The target is the head-tail adaptor, possibly a single domain of it: MREYTFSEIVELIRVDEATGEETQRRSYAEIASVRGSETYQAMTVGLKPELMIVLPDWYDDYHGEKRLIYSGNEYRVLRAYKTEDLRAELTVYRLRPGVSDSDTFL

The starting binder is a nanobody, numbered sequentially along its chain: QVQLQESGGGLVQPGGSLRLSCAASGTIAIDDLLGWYRQAPGKERELVASIIGFNYIEYAESVEGRFTISRDNVKNTLYLQMNSLKPEDTAMYYCRDVDSNSWGQGTQVTVSS

The two are predicted to dock like this:
């Protein structure tokens, strides 16, 4: 039987809609393979999921964040699924920092 | 429910430029995944460019270096600047807010001599 140990750490990113300021919150996590059904869903968006990140408790450890940092890389949450055991399963893809045009507005 | 409306399409010669706009009827969240898609006749709709916030931008390889996506949160508008246009860029172009699963109606871009 595979048991999650939650030995990894992620930083969940929240953005303030009024100011654009970002805050981070740490959570323990387990890294797993993307489920086949989630790969299909991501293909309809045109994006390739890279990882599933499991958080220990849906209510305590996941507050609906759309981005996170794991192992120095930033990821976008494509889908969040609450398991029967109340885990949070996050299907994520890796973000690449864009090369901003100097004309890009903020 | 956010409504999206594209504009700025048209007929242009190879090497020309067009700027597409996508006006939203309401506020778009900063962290929403926004994208421009295109569909040429007989082909599948494909992602051309995407933006999250103002800094996380990706392009399809076929348009990288020629197209620039941007957004203006004051105007609730998404843009696609298309330079050095080629005949293979001919398609119906759509904007999408992936998080709300909202699509615009599309604007036609035709690149022809």

All structures and binding effects described here were computed, and none was measured.

## Design 1: I30->N/I52->E

The binder changes I30->N/I52->E were predicted to diminish binding. In the starting design, I30 in CDR1 lay against the target's V15 and E17 and hydrogen-bonded to E17 through its backbone, while I52 in CDR2 rested on target R76. The variant could not be placed reliably on the target. Trading hydrophobic side chains for polar ones may have spoiled that packing, but the effects of the two changes could not be separated.

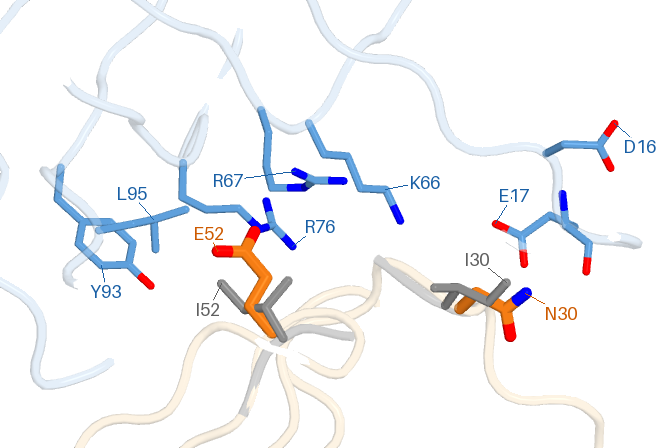
I30->N/I52->E laid onto the earlier pose near target E17 and R76, with old side chains gray, new ones orange and target residues blue. Here and below, any dashes link polar atoms that lie close in one sampled model; a bond that most other predictions lack is treated as absent in the text.

## Design 2: L33->Y

With L33->Y in CDR1, the nanobody ranked lower than the starting design. The leucine had only grazed the target's L47, R76 and Y93, and the tyrosine version had no dependable binding pose. Light contact need not mean spare room, and the rigid aromatic ring was perhaps too bulky here.

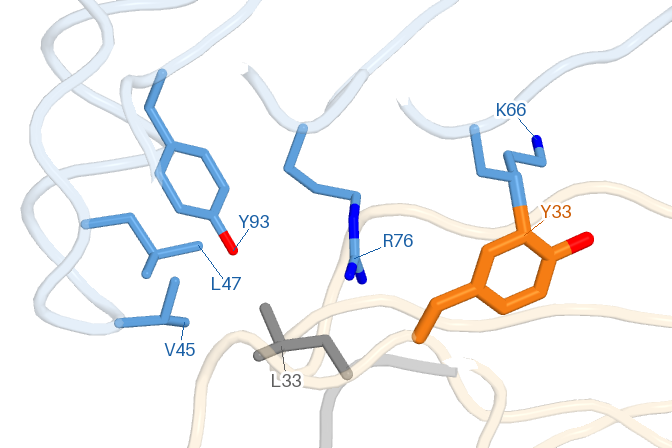
L33->Y with target V45, L47, K66, R76 and Y93.

## Design 3: D32->N

D32->N in CDR1 left predicted affinity about level and was not kept. The aspartate had formed a salt bridge with target K66, and asparagine, similar in shape but neutral, made a hydrogen bond to the same lysine. The negative charge therefore seemed dispensable.

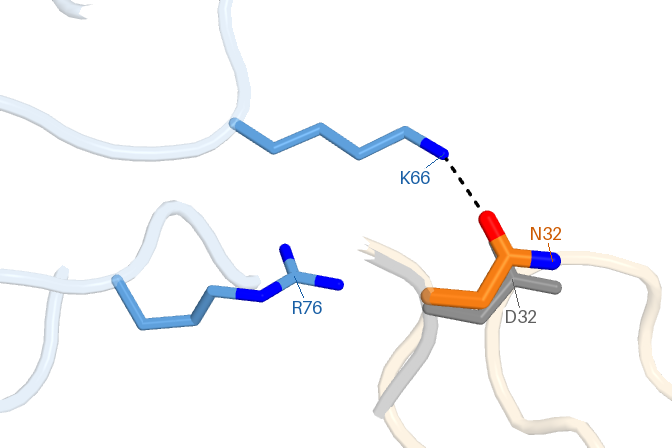
D32->N beside target K66 and R76.

## Design 4: I30->T

The CDR1 change I30->T was computed to be roughly neutral. Threonine gave up isoleucine's packing on target V15 and E17, but kept the backbone hydrogen bond to E17 and added another to that residue. Elsewhere, binder D31 lost touch with V15, binder E58 gained packing and a hydrogen bond with target Y93, and binder R96 hydrogen-bonded to the backbone of target T44. Gains and losses may have cancelled, and the starting design remained the running best.

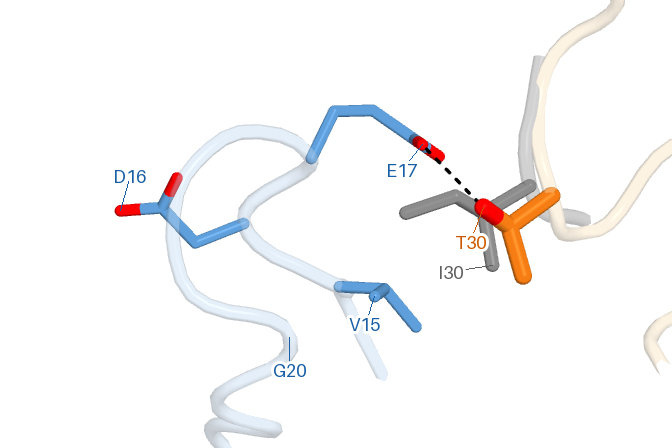
I30->T with target V15, D16, E17 and G20.

## Design 5: Y56->F/D99->Y

By the model, Y56->F/D99->Y made the nanobody less likely to bind. Y56 in CDR2 had packed against target R67, E74 and L95 and hydrogen-bonded to E74, and D99 in CDR3 had formed a salt bridge with target R76. Phenylalanine lacks tyrosine's hydroxyl, and tyrosine lacks aspartate's charge. Either loss could explain why no convincing complex emerged.

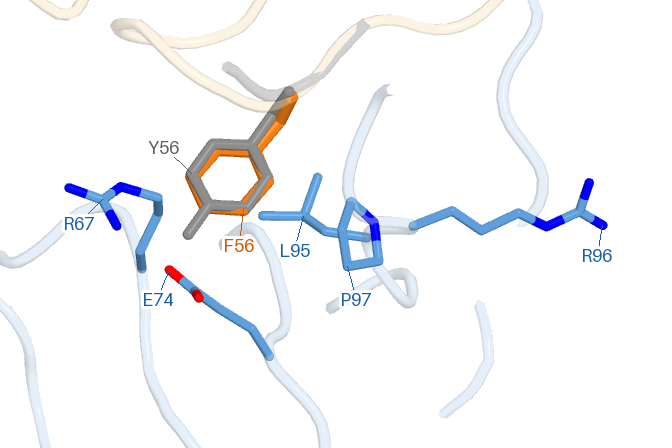
Y56->F laid onto the earlier pose, with target R67, E74, L95, R96 and P97.

## Design 6: L33->Q/Y56->R

Predicted affinity fell with L33->Q/Y56->R. Glutamine put a polar group into CDR1 where leucine had brushed target L47, R76 and Y93. Arginine in CDR2 might in principle pair with target E74, but it replaced a well-packed ring and would bring positive charge near target R67. The pose was uncertain, and neither change could be singled out as the cause.

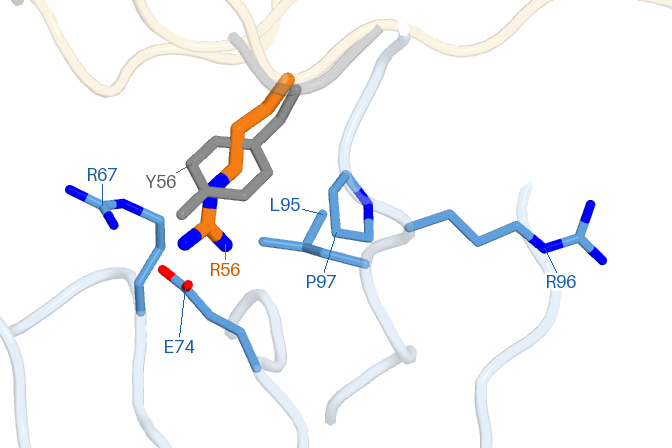
Y56->R laid onto the earlier pose, with target R67, E74 and L95.

## Design 7: F54->P

F54->P in CDR2 was predicted to boost binding, and this design became the running best. Phenylalanine had leaned on L106, the last residue of the target chain, whereas proline leaned on the neighboring F105. That shift alone does not clearly explain the gain. The loop may simply have sat better without a large aromatic side chain.

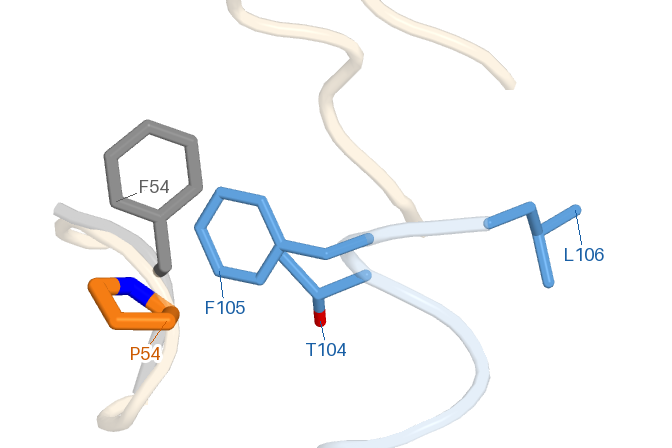
F54->P beside target T104, F105 and L106.

## Design 8: I52->L

Adding I52->L to the running best made it rank far lower. Isoleucine at this CDR2 position had packed against target R76, and with leucine the model found no trustworthy pose. The two side chains match in size and are both hydrophobic, which points to shape as the problem. Isoleucine branches at the beta carbon, next to the backbone, while leucine branches one carbon farther out.

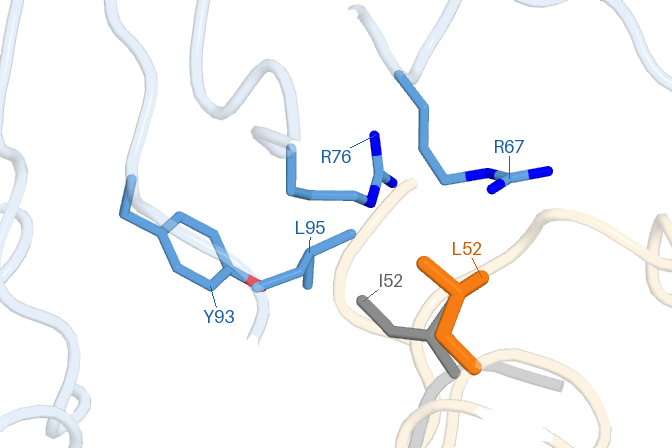
I52->L with target R67, R76, Y93 and L95.

## Design 9: G53->N

G53->N in CDR2 made essentially no difference to predicted binding and was not carried forward. Neither glycine nor asparagine touched the target consistently, so the added amide apparently had little to gain or disturb.

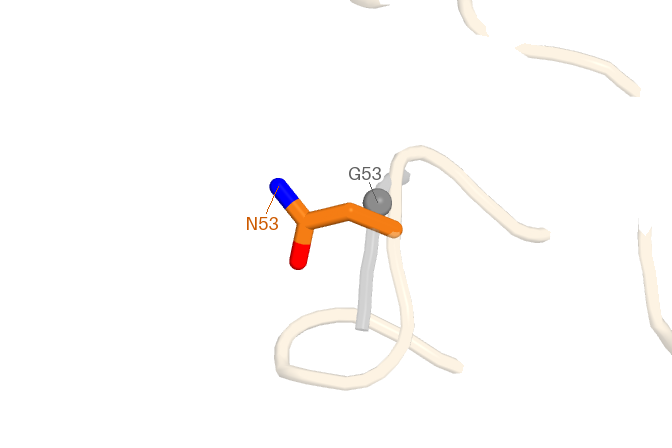
G53->N, with no target residue close enough to be drawn.

## Design 10: D99->I

The CDR3 change D99->I was computed to be strongly unfavorable. In the running best, D99 lay against target K66 and formed a salt bridge with target R76. Isoleucine offers no charge to these basic residues, and the variant had no reliable pose. Because this change came alone, it gave direct evidence that the aspartate mattered, probably through that salt bridge.

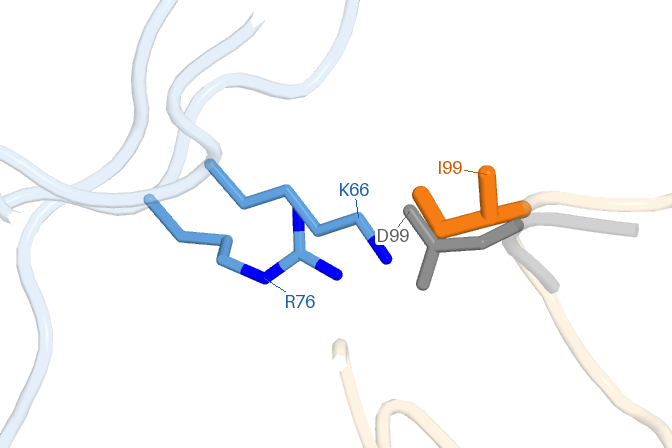
D99->I laid onto the earlier pose, beside target K66 and R76.

## Design 11: I52->V/P54->A

With I52->V/P54->A, both in CDR2, predicted affinity rose, and the pair was carried into a new running best. Valine retained isoleucine's contact with target R76 and also packed on target L95. Alanine gave up proline's contact with target F105 and found no lasting replacement. Valine is beta-branched too, which fit the idea that shape mattered at position 52, although neither change was tried alone and the credit could not be divided.

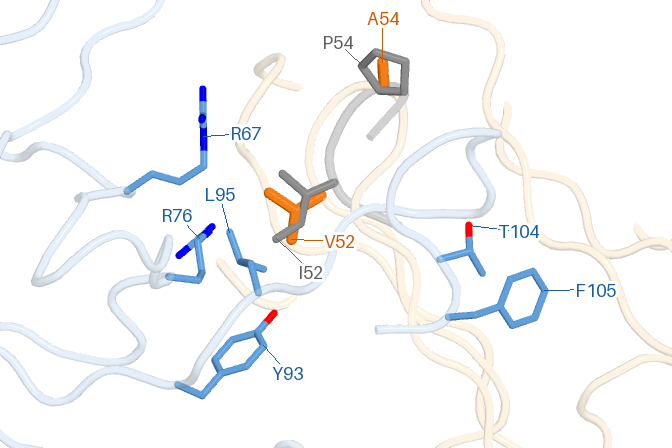
I52->V/P54->A with target R76, L95, T104 and F105.

## Design 12: D32->S

After D32->S in CDR1, the nanobody ranked about the same as the running best, which stayed in place. The salt bridge to target K66 disappeared, and serine made only glancing contact with target R76. Together with the asparagine result, this suggested that the bond to K66 contributed little. Salt bridges can differ greatly in worth, as the contrast with binder D99 illustrated.

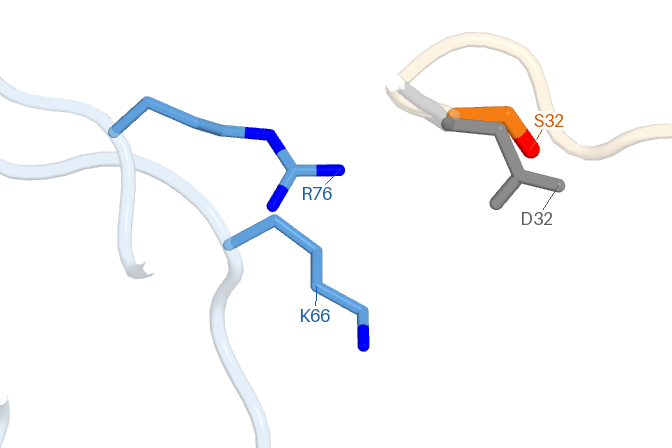
D32->S beside target K66 and R76.

## Design 13: L33->W

L33->W in CDR1 was predicted to diminish binding sharply. Leucine had packed on the target's L47 in the running best, but the tryptophan variant could not be positioned with any certainty. Like the earlier tyrosine result, this suggested that the space bordered by target L47, R76 and Y93 was too tight for a large ring.

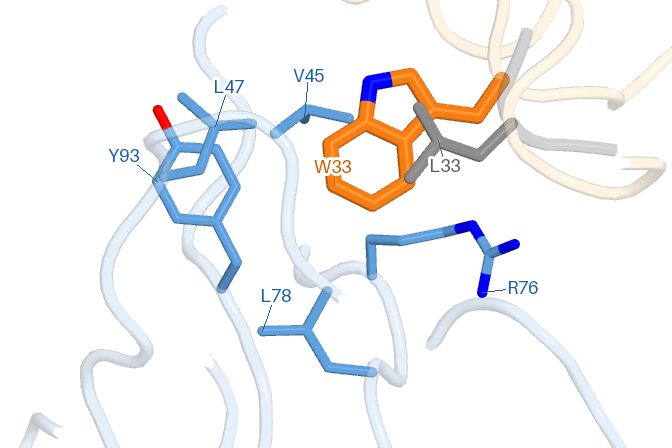
L33->W with target V45, L47, R76, L78 and Y93.

## Design 14: L33->I

The nanobody carrying L33->I in CDR1 ranked higher and took over as the running best. Where leucine had packed only on target L47, isoleucine also reached target R76 and Y93. Binder V52 lost its own contact with R76 in the process. Moving the branch point seemed to fill this space better without the extra bulk of an aromatic ring.

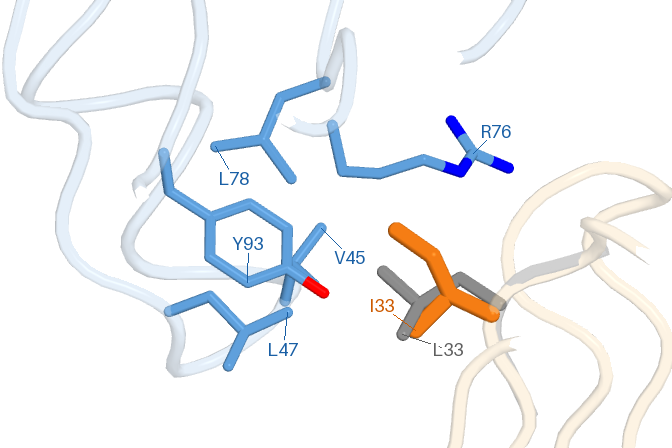
L33->I with target V45, L47, R76, L78 and Y93.

## Design 15: N55->I/D99->T

N55->I/D99->T left the nanobody much less likely to bind, by the model. N55 in CDR2 had shared a backbone-to-backbone hydrogen bond with target G98, and D99 in CDR3 had paired with target R76. The variant yielded no credible pose. Threonine's lack of charge was a plausible cause, given the D99->I result, but isoleucine at position 55 might also have distorted the loop.

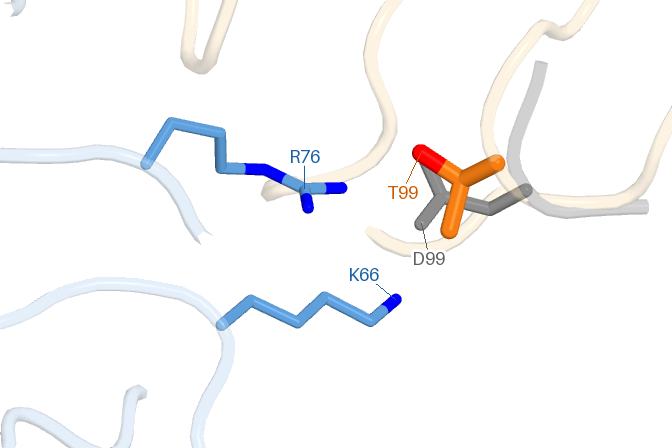
D99->T laid onto the earlier pose, beside target K66 and R76.

## Design 16: V98->Y/D99->T

Predicted affinity fell steeply with V98->Y/D99->T, both in CDR3. V98 had made a compact hydrophobic contact with target V45, while D99 supplied the salt bridge to target R76. No well-defined complex was obtained. Tyrosine may have crowded V45, but the missing aspartate could have been enough, so this design said little about position 98 itself.

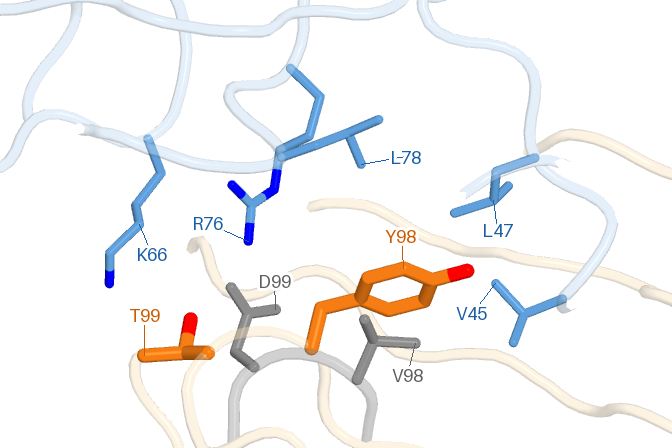
V98->Y/D99->T with target V45, L47, K66, R76 and L78.

## Design 17: I30->M/I33->S

The CDR1 pair I30->M/I33->S ranked far below the running best. I30 had packed on target V15 and E17, with a backbone hydrogen bond to E17, and I33 had nestled against target L47, R76 and Y93. The new pose was unreliable. Small, polar serine would probably leave the space at position 33 underfilled, though flexible methionine at position 30 may have contributed as well.

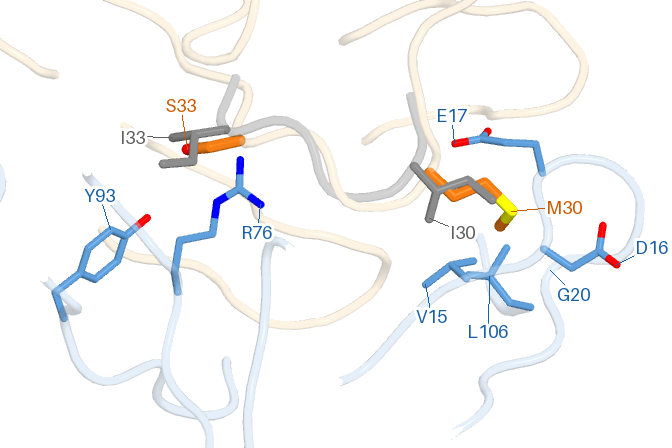
I30->M/I33->S with target V15, E17, R76 and Y93.

## Design 18: D32->P

D32->P in CDR1 was computed to be highly unfavorable. Proline lost the salt bridge to target K66 and only skimmed target R76. Elsewhere, binder I30 lost its backbone hydrogen bond to target E17, binder N55 lost its bond to target G98, and the binder's L47 parted from the target's L47. New contacts, binder V52 packing on R76 and binder D99 pairing with K66, did not compensate.

Serine had shed the same salt bridge at no clear cost, so the likelier cause was proline's backbone. Its ring restricts rotation and removes the amide hydrogen, which may have reshaped the loop and shifted the wider interface.

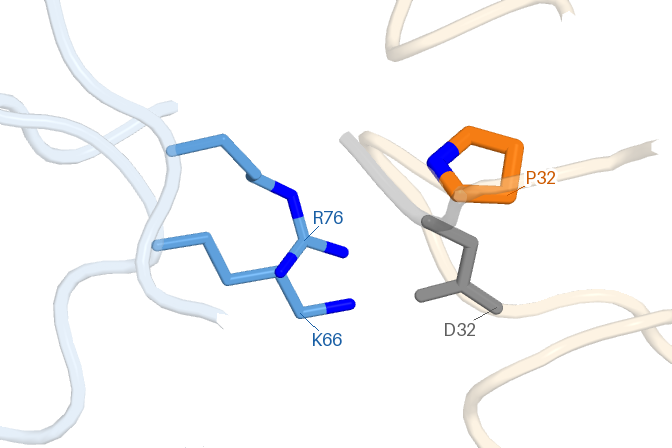
D32->P beside target K66 and R76.

## What the predictions favor

The best design overall was design 14, which ranked far higher than the start and had a confidently modelled interface. It carried L33->I, I52->V and F54->A, the last reached by way of proline.

Its sequence was: QVQLQESGGGLVQPGGSLRLSCAASGTIAIDDILGWYRQAPGKERELVASIVGANYIEYAESVEGRFTISRDNVKNTLYLQMNSLKPEDTAMYYCRDVDSNSWGQGTQVTVSS

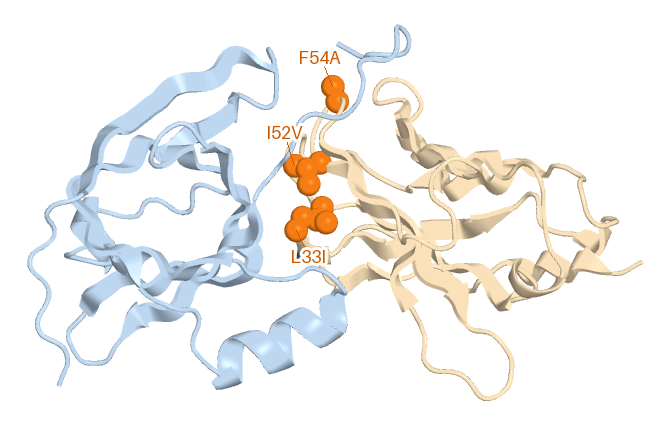
The final complex, with the target pale blue, the binder pale orange and the side chains that differ from the start as orange spheres.

The predictions favor a binder that surrounds target R76 with complementary groups. In the best design, binder D99 formed a salt bridge with it, I33 packed against it and against target L47 and Y93, and D31 hydrogen-bonded to it through the backbone while pairing with target R67. Position 99 appears to need its negative charge, since every design without it ranked lower. Positions 33 and 52 favor compact, beta-branched hydrophobic side chains: isoleucine at 33, and isoleucine or valine at 52, where the final valine rested on target L95.

Around this center, binder Y56 hydrogen-bonded to target E74 and packed along target L95, R96 and P97, while binder N55 bonded to the backbone of target G98. Binder Y37, L47, R96 and V98 covered the target stretch from T44 to L47. Keeping these residues is the cautious choice, although none was changed on its own.

There is more freedom elsewhere in the binder. Position 30 accepted isoleucine or threonine, both preserving the backbone bond to target E17, position 32 accepted small polar residues, and position 53 accepted asparagine. Position 54 needed neither an aromatic ring nor a steady target contact. The predictions argue against large aromatics at 33, leucine at 52, proline at 32 and giving up the aspartate at 99.